# Designing a minibinder against an Hpt domain

The target is an Hpt domain-containing protein from Pseudomonadota. Hpt domains are helical bundles that typically relay phosphoryl groups in bacterial signalling.

Target sequence: MSDNIEHLDLSALAELKEVMEEEFDILLETFLHDSAERVIQIKEAMKAQDAEALSRAAHSFKGSCTNIGVPILAKLCMEAEQKGKQNDLEGIEELVGSIEQSFTQVTQLLKEHLS

Starting binder, 67 residues: ESFLQWLLRNFPGYRYIIIEGYREYKRALDSGMSEEEAMEKAKELAKELAEEFAEEYDDEDLEEFLN

The two are predicted to dock like this:
């Protein structure tokens, strides 16, 4: 139950804001900009059936999600990374759809923190 | 690139290293060190933490950074 509660780890975000102070907004803006590019890269790798490119993009996205505290999206990226490493893209379209949906939700929630 | 951007580029997924590195950087600035001195001190701490995590977690990204 507790592992399904939110797209944002609010304690992790609060720690980042405390530590980073005035650079916290820059941190979030950078994350959102880079993440949009990673979603594009993942979709392109899926269309090309390029498992290696998929794994690389998903690995990078997983890392930044972990840094920020967006655990649901990080887990989805980890699953995409593993499919790419295993060269097994069965079900990848559904997984990429879940990544897009989670990223849309995360974007909306983080923008509320920037306002 | 800012020091925060350097941390994020070098330690993707290692939130503890990023936070502790940034804390060390701010503490060094607060103690009167120059920007350059603070960055060097904090980079040294981040490298020490990365060495510990690379051994414990067998992580390719950290091993690549440390080499």
């Amino acid at each position: 139950m507790s592992d399904n509660i939110e797209h944002l780890d609010l304690s992790a975000l609060a720690e980042l804001k405390e530590v980073m102070e005035e650079e916290f907004d820059i941190l979030l803006e950078t994350f959102l900009h880079d993440s949009a590019e990673r979603v594009i890269q993942i979709k392109e790798a899926m269309k090309a059936q390029d498992a290696e490119a998929l794994s690389r993009a998903a690995h990078s996205f997983k890392g930044s999600c972990t840094n920020i505290g967006v655990p649901i999206l990080a887990k989805l990226c980890m699953e995409a990374e593993q499919k790419g490493k295993q060269n097994d893209l069965e079900g990848i379209e559904e997984l990429v759809g879940s990544i897009e949906q989670s990223f849309t939700q995360v974007t909306q929630l983080l923008k509320e923190h920037l306002s | 690139e800012s020091f925060l951007q350097w941390l994020l580029r070098n330690f993707p997924g290692y939130r503890y290293i990023i936070i502790e590195g940034y804390r060390e950087y701010k503490r060094a600035l607060d103690s009167g060190m120059s920007e350059e001195e603070a960055m060097e001190k904090a980079k040294e701490l981040a490298k020490e933490l990365a060495e510990e995590f690379a051994e414990e977690y067998d992580d390719e990204d950290l091993e690549e950074f440390l080499n």

On one side of the target's site, hydrophobic Leu16, Val19, Met20 and Leu27 lie among acidic Glu15, Glu21, Glu22 and Glu23. On the other, a helical stretch presents small or polar residues, including His59, Ser60, Gly63, Ser64 and Asn67. The starting binder meets this surface mainly with its first two helices and the loop between them.

All structures and binding effects here are computed rather than measured, and may be mistaken. Each variant is compared with the parent sequence, meaning the best design up to that point.

## Phe11→Tyr

Binder Phe11, in the loop after helix 1, only grazes target Asn67. When Phe11→Tyr is introduced into the parent sequence, predicted binding declines.

Tyr11 makes no lasting contact with the target. Its added hydroxyl finds no partner there, though that alone does not explain the decline. Phe11 stays.

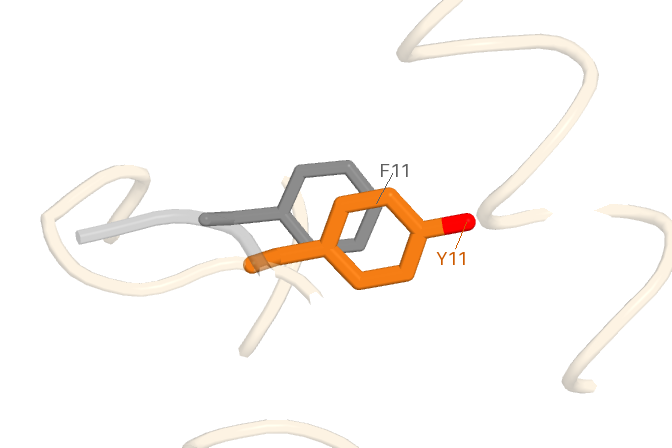
Phe11→Tyr, with the old side chain in gray and the new in orange; target residues, blue in these close-ups, are too distant to appear here. In every panel, a dashed line is a polar contact in that particular model; only those that persist from model to model count as bonds in the text.

## Gly13→Asn/Tyr22→Met

The backbone of binder Gly13, in the same loop, hydrogen-bonds to target Asn67 and to the backbone of Gly63. Tyr22, on helix 2, rests against target Val19 and Met20 and hydrogen-bonds to Glu23. The predicted consequence of Gly13→Asn/Tyr22→Met is weakened binding, and the pair is dropped.

Asn13 merely brushes the target, while Met22 keeps only the Met20 contact. Binder Lys26 gains a salt bridge to target Glu23, apparently too little to offset the lost hydrogen bonds. Either mutation could be responsible.

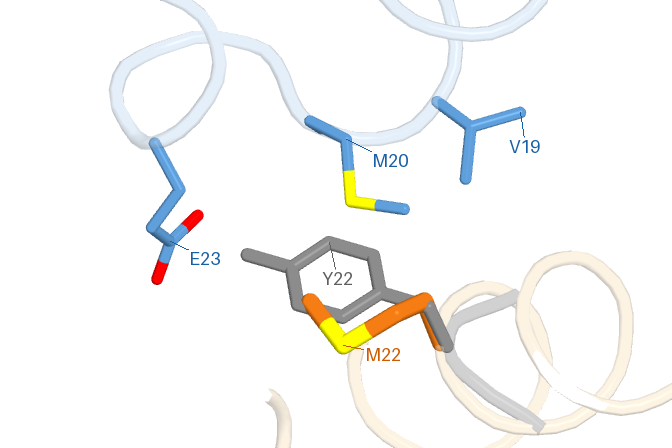
Tyr22→Met beside target Val19, Met20 and Glu23.

## Tyr14→His

Binder Tyr14 is a loop residue whose backbone hydrogen-bonds to target Asn67. The predicted affinity conferred by Tyr14→His exceeds that of the parent sequence, so His14 is carried forward.

The backbone bond persists. Next door, binder Arg15 gains a hydrogen bond to the backbone of target Thr66 and loses its salt bridge to target Glu15. Histidine may act indirectly, by changing how the loop sits.

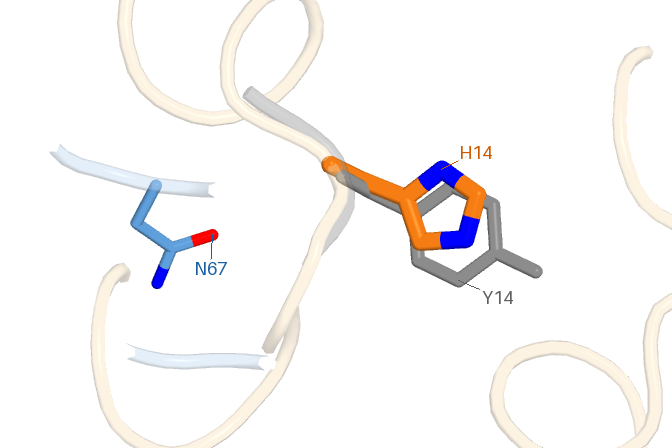
Tyr14→His beside target Asn67.

## His14→Thr

Next comes His14→Thr, at the same binder position with its backbone bond to target Asn67. The result is predicted to be a far looser binder than the parent sequence, and His14 stays.

Thr14 keeps that bond, binder Phe11 adds its own backbone bond to Asn67, and binder Arg9 forms a salt bridge with target Asp34. These contacts do not explain the loss. A β-branched side chain may suit the loop less well than a flat ring.

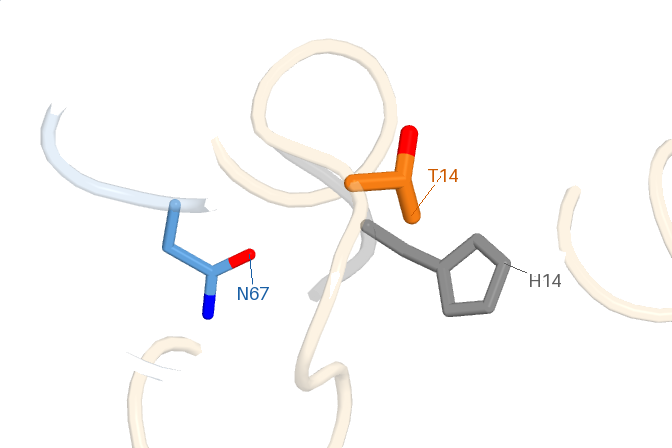
His14→Thr beside target Asn67.

## Pro12→Asn

Pro12, in the binder's loop, makes only glancing contact with target Gly63 and Asn67. When Pro12→Asn is introduced, modelled binding improves, and Asn12 joins the parent sequence.

Asn12 lies against target Gly63 and hydrogen-bonds to Asn67 and the backbones of Ser60 and Ser64. Binder Arg15 regains its salt bridge to target Glu15 and trades the Thr66 backbone for that of Ala12, while binder His14 releases Asn67. The likely advantage is the amide, which can both donate and accept hydrogen bonds where the target's glycine leaves its helix backbone accessible.

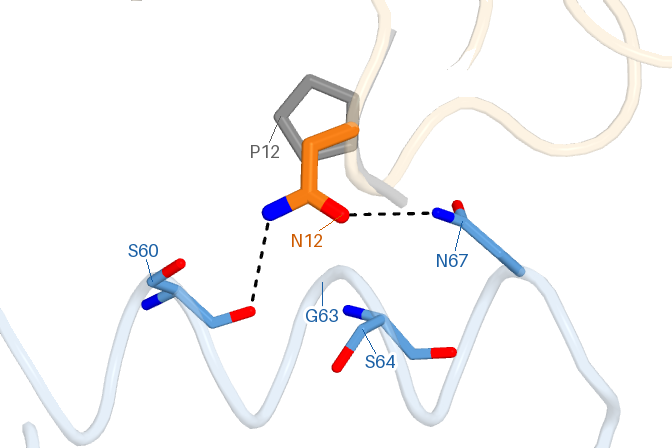
Pro12→Asn with target Ser60, Gly63, Ser64 and Asn67.

## Glu24→Met

Binder Glu24 sits on helix 2 without a stable target contact. The computed consequence of Glu24→Met is essentially preserved binding.

Met24 does not engage the target either, which probably explains why losing the charge matters little. The parent sequence keeps Glu24.

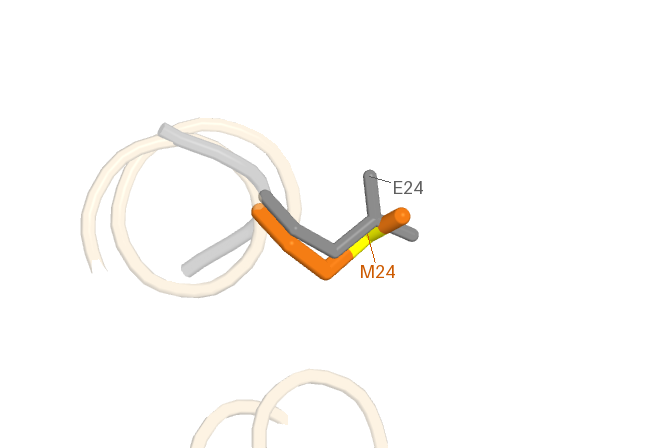
Glu24→Met, with no target residue near enough to draw.

## Gly13→Gln/Ile19→Met

Binder Gly13 holds target Gly63 and Asn67 through its backbone, and Ile19 on helix 2 nestles against target Glu15, Leu16 and Val19. The predicted affinity conferred by Gly13→Gln/Ile19→Met falls far below that of the parent sequence, so neither is kept.

Met19 touches the same residues as isoleucine. Gln13 hydrogen-bonds to target His59 and touches Gly63 but loses glycine's backbone bonds. Binder Asn12 also loses its bond to Asn67, and Ile18 its packing there. A side chain at position 13 may crowd the loop, although the mutations are not tested separately.

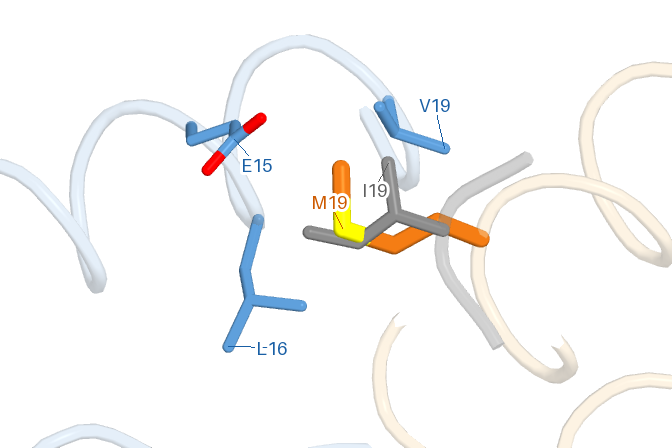
Ile19→Met with target Glu15, Leu16 and Val19.

## Asn12→Thr

Asn12→Thr replaces the binder amide that links target Ser60, Ser64 and Asn67. This variant is expected to bind more loosely than the parent sequence and is set aside.

Thr12 still leans on target Gly63, but the hydrogen bonds are gone. Polarity alone seems insufficient, perhaps because threonine's hydroxyl lacks the amide's reach.

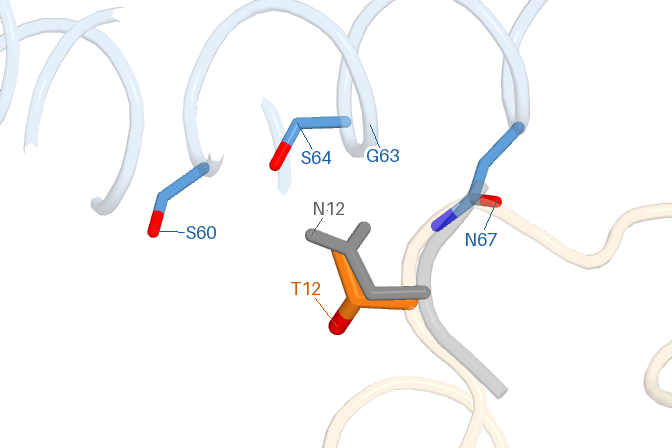
Asn12→Thr with target Ser60, Gly63, Ser64 and Asn67.

## Asp30→Lys/Asp58→Glu

Neither binder Asp30, on helix 2, nor Asp58, in a later loop, has a steady partner on the target. When Asp30→Lys/Asp58→Glu is introduced, predicted binding improves, and both mutations are carried forward.

The new side chains also stay off the target. Elsewhere, binder Arg15 gains packing against target Asn67, and binder Tyr22 loses packing against Glu23 while keeping its hydrogen bond. These shifts offer no clear explanation. A less negative binder might suit the acidic target, but neither mutation can be credited alone.

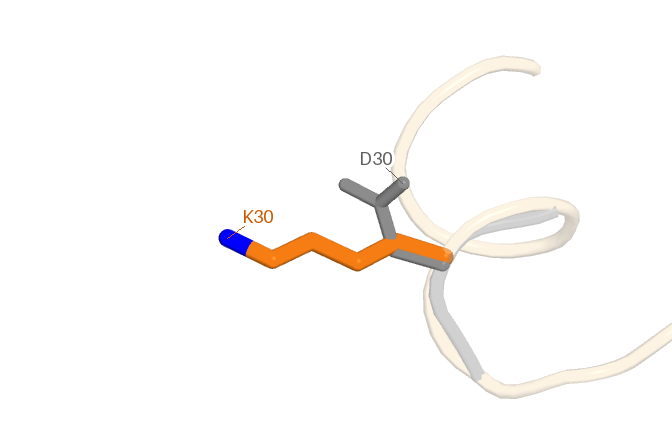
Asp30→Lys, with no target residue within drawing range.

## Asn12→Pro

This mutation returns binder position 12 to its starting residue, replacing the asparagine bonded to target Ser60, Ser64 and Asn67. The predicted consequence of Asn12→Pro is greatly weakened binding, so Asn12 stays.

Proline again only skims target Gly63 and Asn67, although binder His14 recovers its backbone bond to Asn67. Together with the threonine variant, this points to asparagine's hydrogen bonds as the source of its advantage.

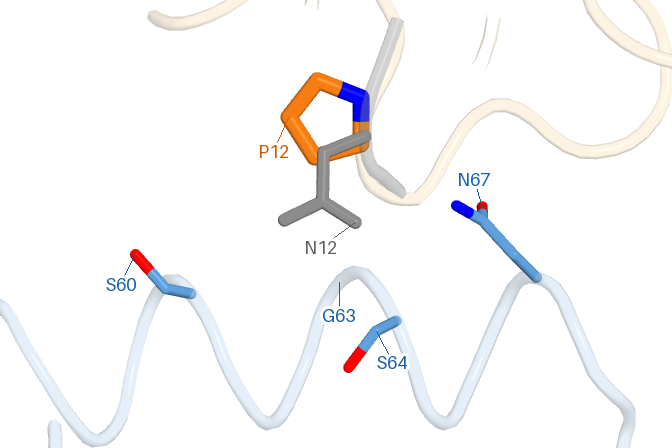
Asn12→Pro with target Ser60, Gly63, Ser64 and Asn67.

## Ile19→Leu

Binder Ile19 covers target Glu15, Leu16 and Val19. The modelled affinity conferred by Ile19→Leu roughly equals that of the parent sequence, which keeps isoleucine.

Leu19 retains Glu15 and Val19 but no longer reaches Leu16. The patch appears to tolerate different branching in a hydrophobic side chain of the same size.

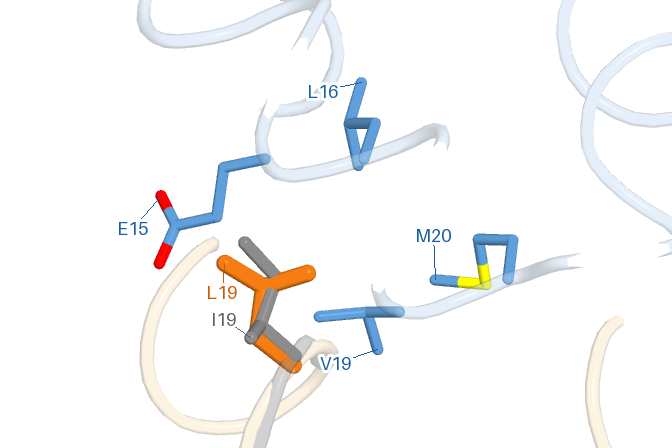
Ile19→Leu with target Glu15, Leu16, Val19 and Met20.

## Ile18→Leu/Tyr22→Phe

On binder helix 2, Ile18 touches target Asn67, while Tyr22 covers Val19 and Met20 and hydrogen-bonds to Glu23. With Ile18→Leu/Tyr22→Phe, the design is predicted to be a much looser binder than the parent sequence, and both are discarded.

Leu18 still meets Asn67. Phe22 touches Met20 and Glu23, but loses Val19 and has no hydroxyl to bond with. Helix 1 contacts shift toward target Ile26 and Thr30, and binder Asn12 loses its bond to Ser60. The missing hydroxyl is a plausible cause, though Leu18 may contribute.

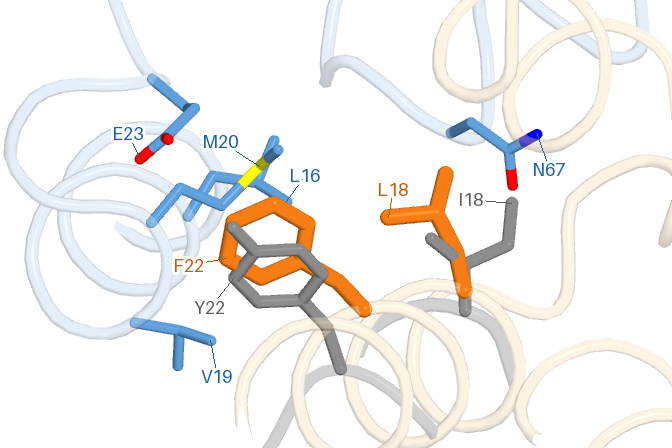
Ile18→Leu/Tyr22→Phe with target Leu16, Val19, Met20, Glu23 and Asn67.

## Arg15→Glu/Tyr22→Glu

Binder Arg15, on helix 2, hydrogen-bonds to the backbones of target Ala12 and Asn67, lies against Leu16 and forms a salt bridge with target Glu15. Binder Tyr22 engages Val19, Met20 and Glu23. When Arg15→Glu/Tyr22→Glu is introduced, computed binding declines sharply, and the parent sequence stands.

The binder adopts a different pose. Its new Glu15 pairs with target Arg38 but sits close to Asp34, and its Glu22 touches target Met20 beside the like-charged Glu23. Lost contacts and repulsion from the acidic site probably both disfavor the original pose.

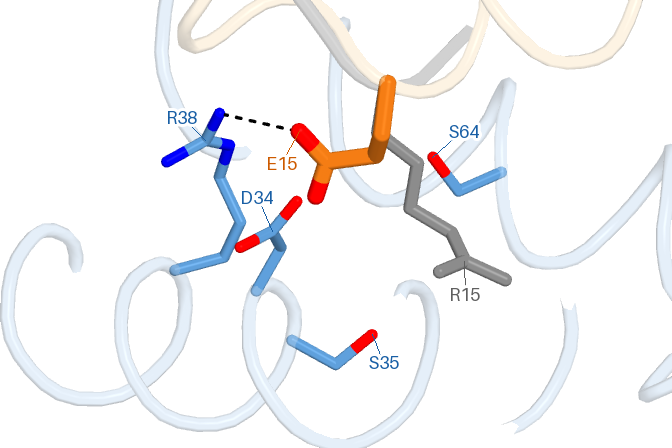
Arg15→Glu with target Asp34, Ser35, Arg38 and Ser64, the old binder overlaid on the new pose.

## Glu63→Ile

Binder Glu63, on helix 4, has no persistent contact with the target. The expected consequence of Glu63→Ile is little change in binding.

Ile63 has no partner either, so the position likely lies outside the interface. The mutation is not kept.

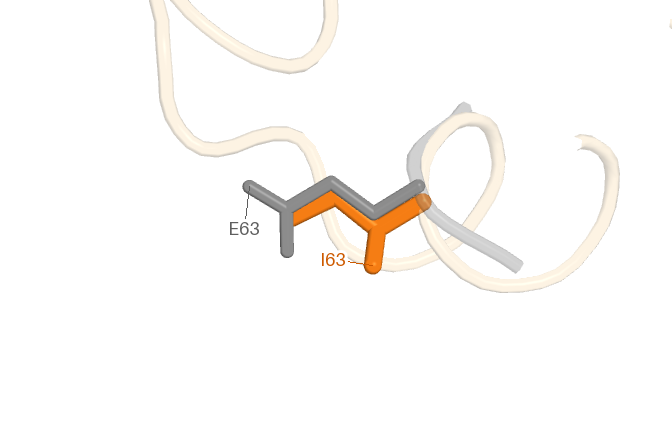
Glu63→Ile, with no target residue close enough to show.

## Gly13→Gln/Arg15→Thr

Binder Gly13 bonds to target Gly63 and Asn67, while Arg15 spans target Ala12, Glu15, Leu16 and Asn67. The predicted affinity conferred by Gly13→Gln/Arg15→Thr trails that of the parent sequence by a wide margin, and the pair is dropped.

The binder docks differently, with Gln13 meeting target Glu37, Arg38 and Gln41, and Thr15 meeting Phe31 and Asp34. Losing glycine's close fit together with arginine's reach probably leaves too little to hold the original arrangement.

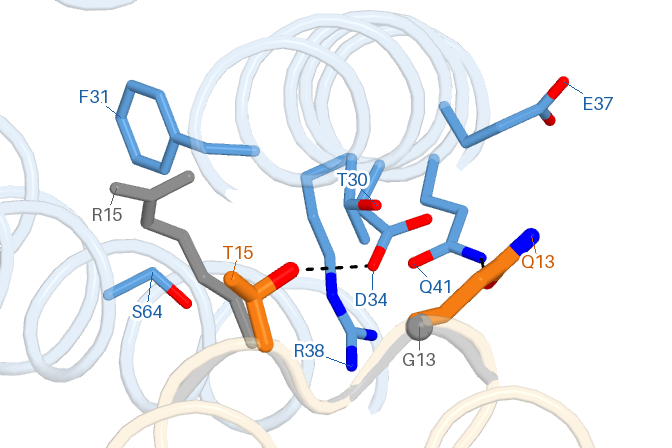
Gly13→Gln/Arg15→Thr with target Thr30, Phe31, Asp34, Glu37, Arg38, Gln41 and Ser64, the old binder overlaid on the new pose.

## Glu24→Met on the updated parent sequence

Glu24→Met is now evaluated alongside Lys30 and Glu58, with binder Glu24 still lacking a target partner. The variant is predicted to bind about as tightly as the parent sequence.

Met24 again forms no stable contact, suggesting that the target is indifferent to this swap in either background. Glu24 stays.

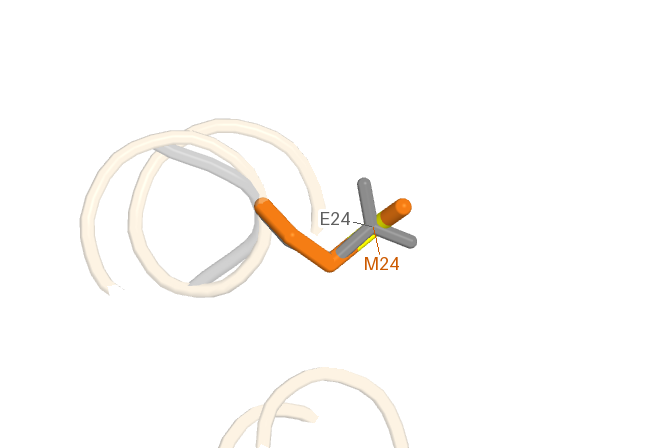
Glu24→Met, with the target too distant to draw.

## Asn12→Glu/Arg15→Pro

Binder Asn12 bonds to target Ser60, Ser64 and Asn67, and binder Arg15 to target Ala12, Glu15 and Asn67. When Asn12→Glu/Arg15→Pro is introduced, predicted binding falls steeply, and neither mutation is adopted.

The pose changes, leaving Glu12 without a steady partner and Pro15 against target Asp34 and Ser64. Proline cannot donate hydrogen bonds, nor can a charged glutamate side chain, so the pair likely dismantles the network around Asn67.

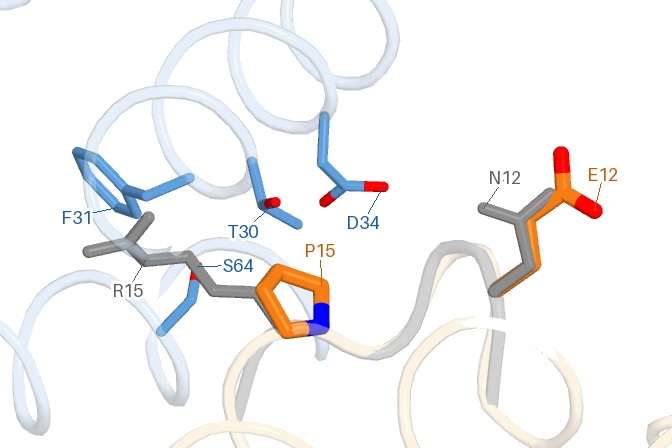
Asn12→Glu/Arg15→Pro with target Thr30, Phe31, Asp34 and Ser64, the old binder overlaid on the new pose.

## The resulting design

The best design carries Pro12→Asn/Tyr14→His/Asp30→Lys/Asp58→Glu. It is predicted to bind far better than the starting binder, and its interface is modelled with confidence.

Final sequence: ESFLQWLLRNFNGHRYIIIEGYREYKRALKSGMSEEEAMEKAKELAKELAEEFAEEYEDEDLEEFLN

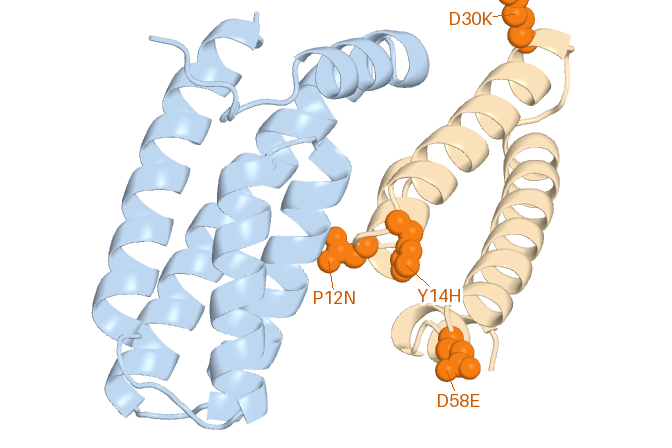
The final complex, with the target in pale blue, the binder in pale orange and side chains that differ from the start as orange spheres.

## What this target wants from a binder

The predictions favor a loop that fits closely against target Gly63 and Asn67. That means asparagine at binder position 12, for its hydrogen-bonding amide, and glycine at 13, whose backbone bonds directly to the target's. At 14, histidine fares better than tyrosine and far better than threonine, for reasons the contacts leave unclear.

On binder helix 2, they favor a long, positive Arg15 bridging both sides of the site, isoleucine or leucine at 19, and Tyr22, which combines hydrophobic packing with a bond to target Glu23. Binder Ile18 supports target Asn67. Support for Gly13, Arg15, Ile18 and Tyr22 comes only from paired mutations, so their individual importance is inferred.

Other contacts are modelled but never tested by mutation. Binder Leu4 and Leu8 cover the area around target Leu27, binder Arg23 and Lys26 pair with the target's glutamates, and binder Asp61 bonds to target His59.

The predictions argue against proline or threonine at binder position 12, larger residues at 13, giving up Arg15 or the Tyr22 hydroxyl, and facing the target's glutamates with more acids. Hydrophobic swaps away from the interface, at 24 and 63, bring no predicted gain.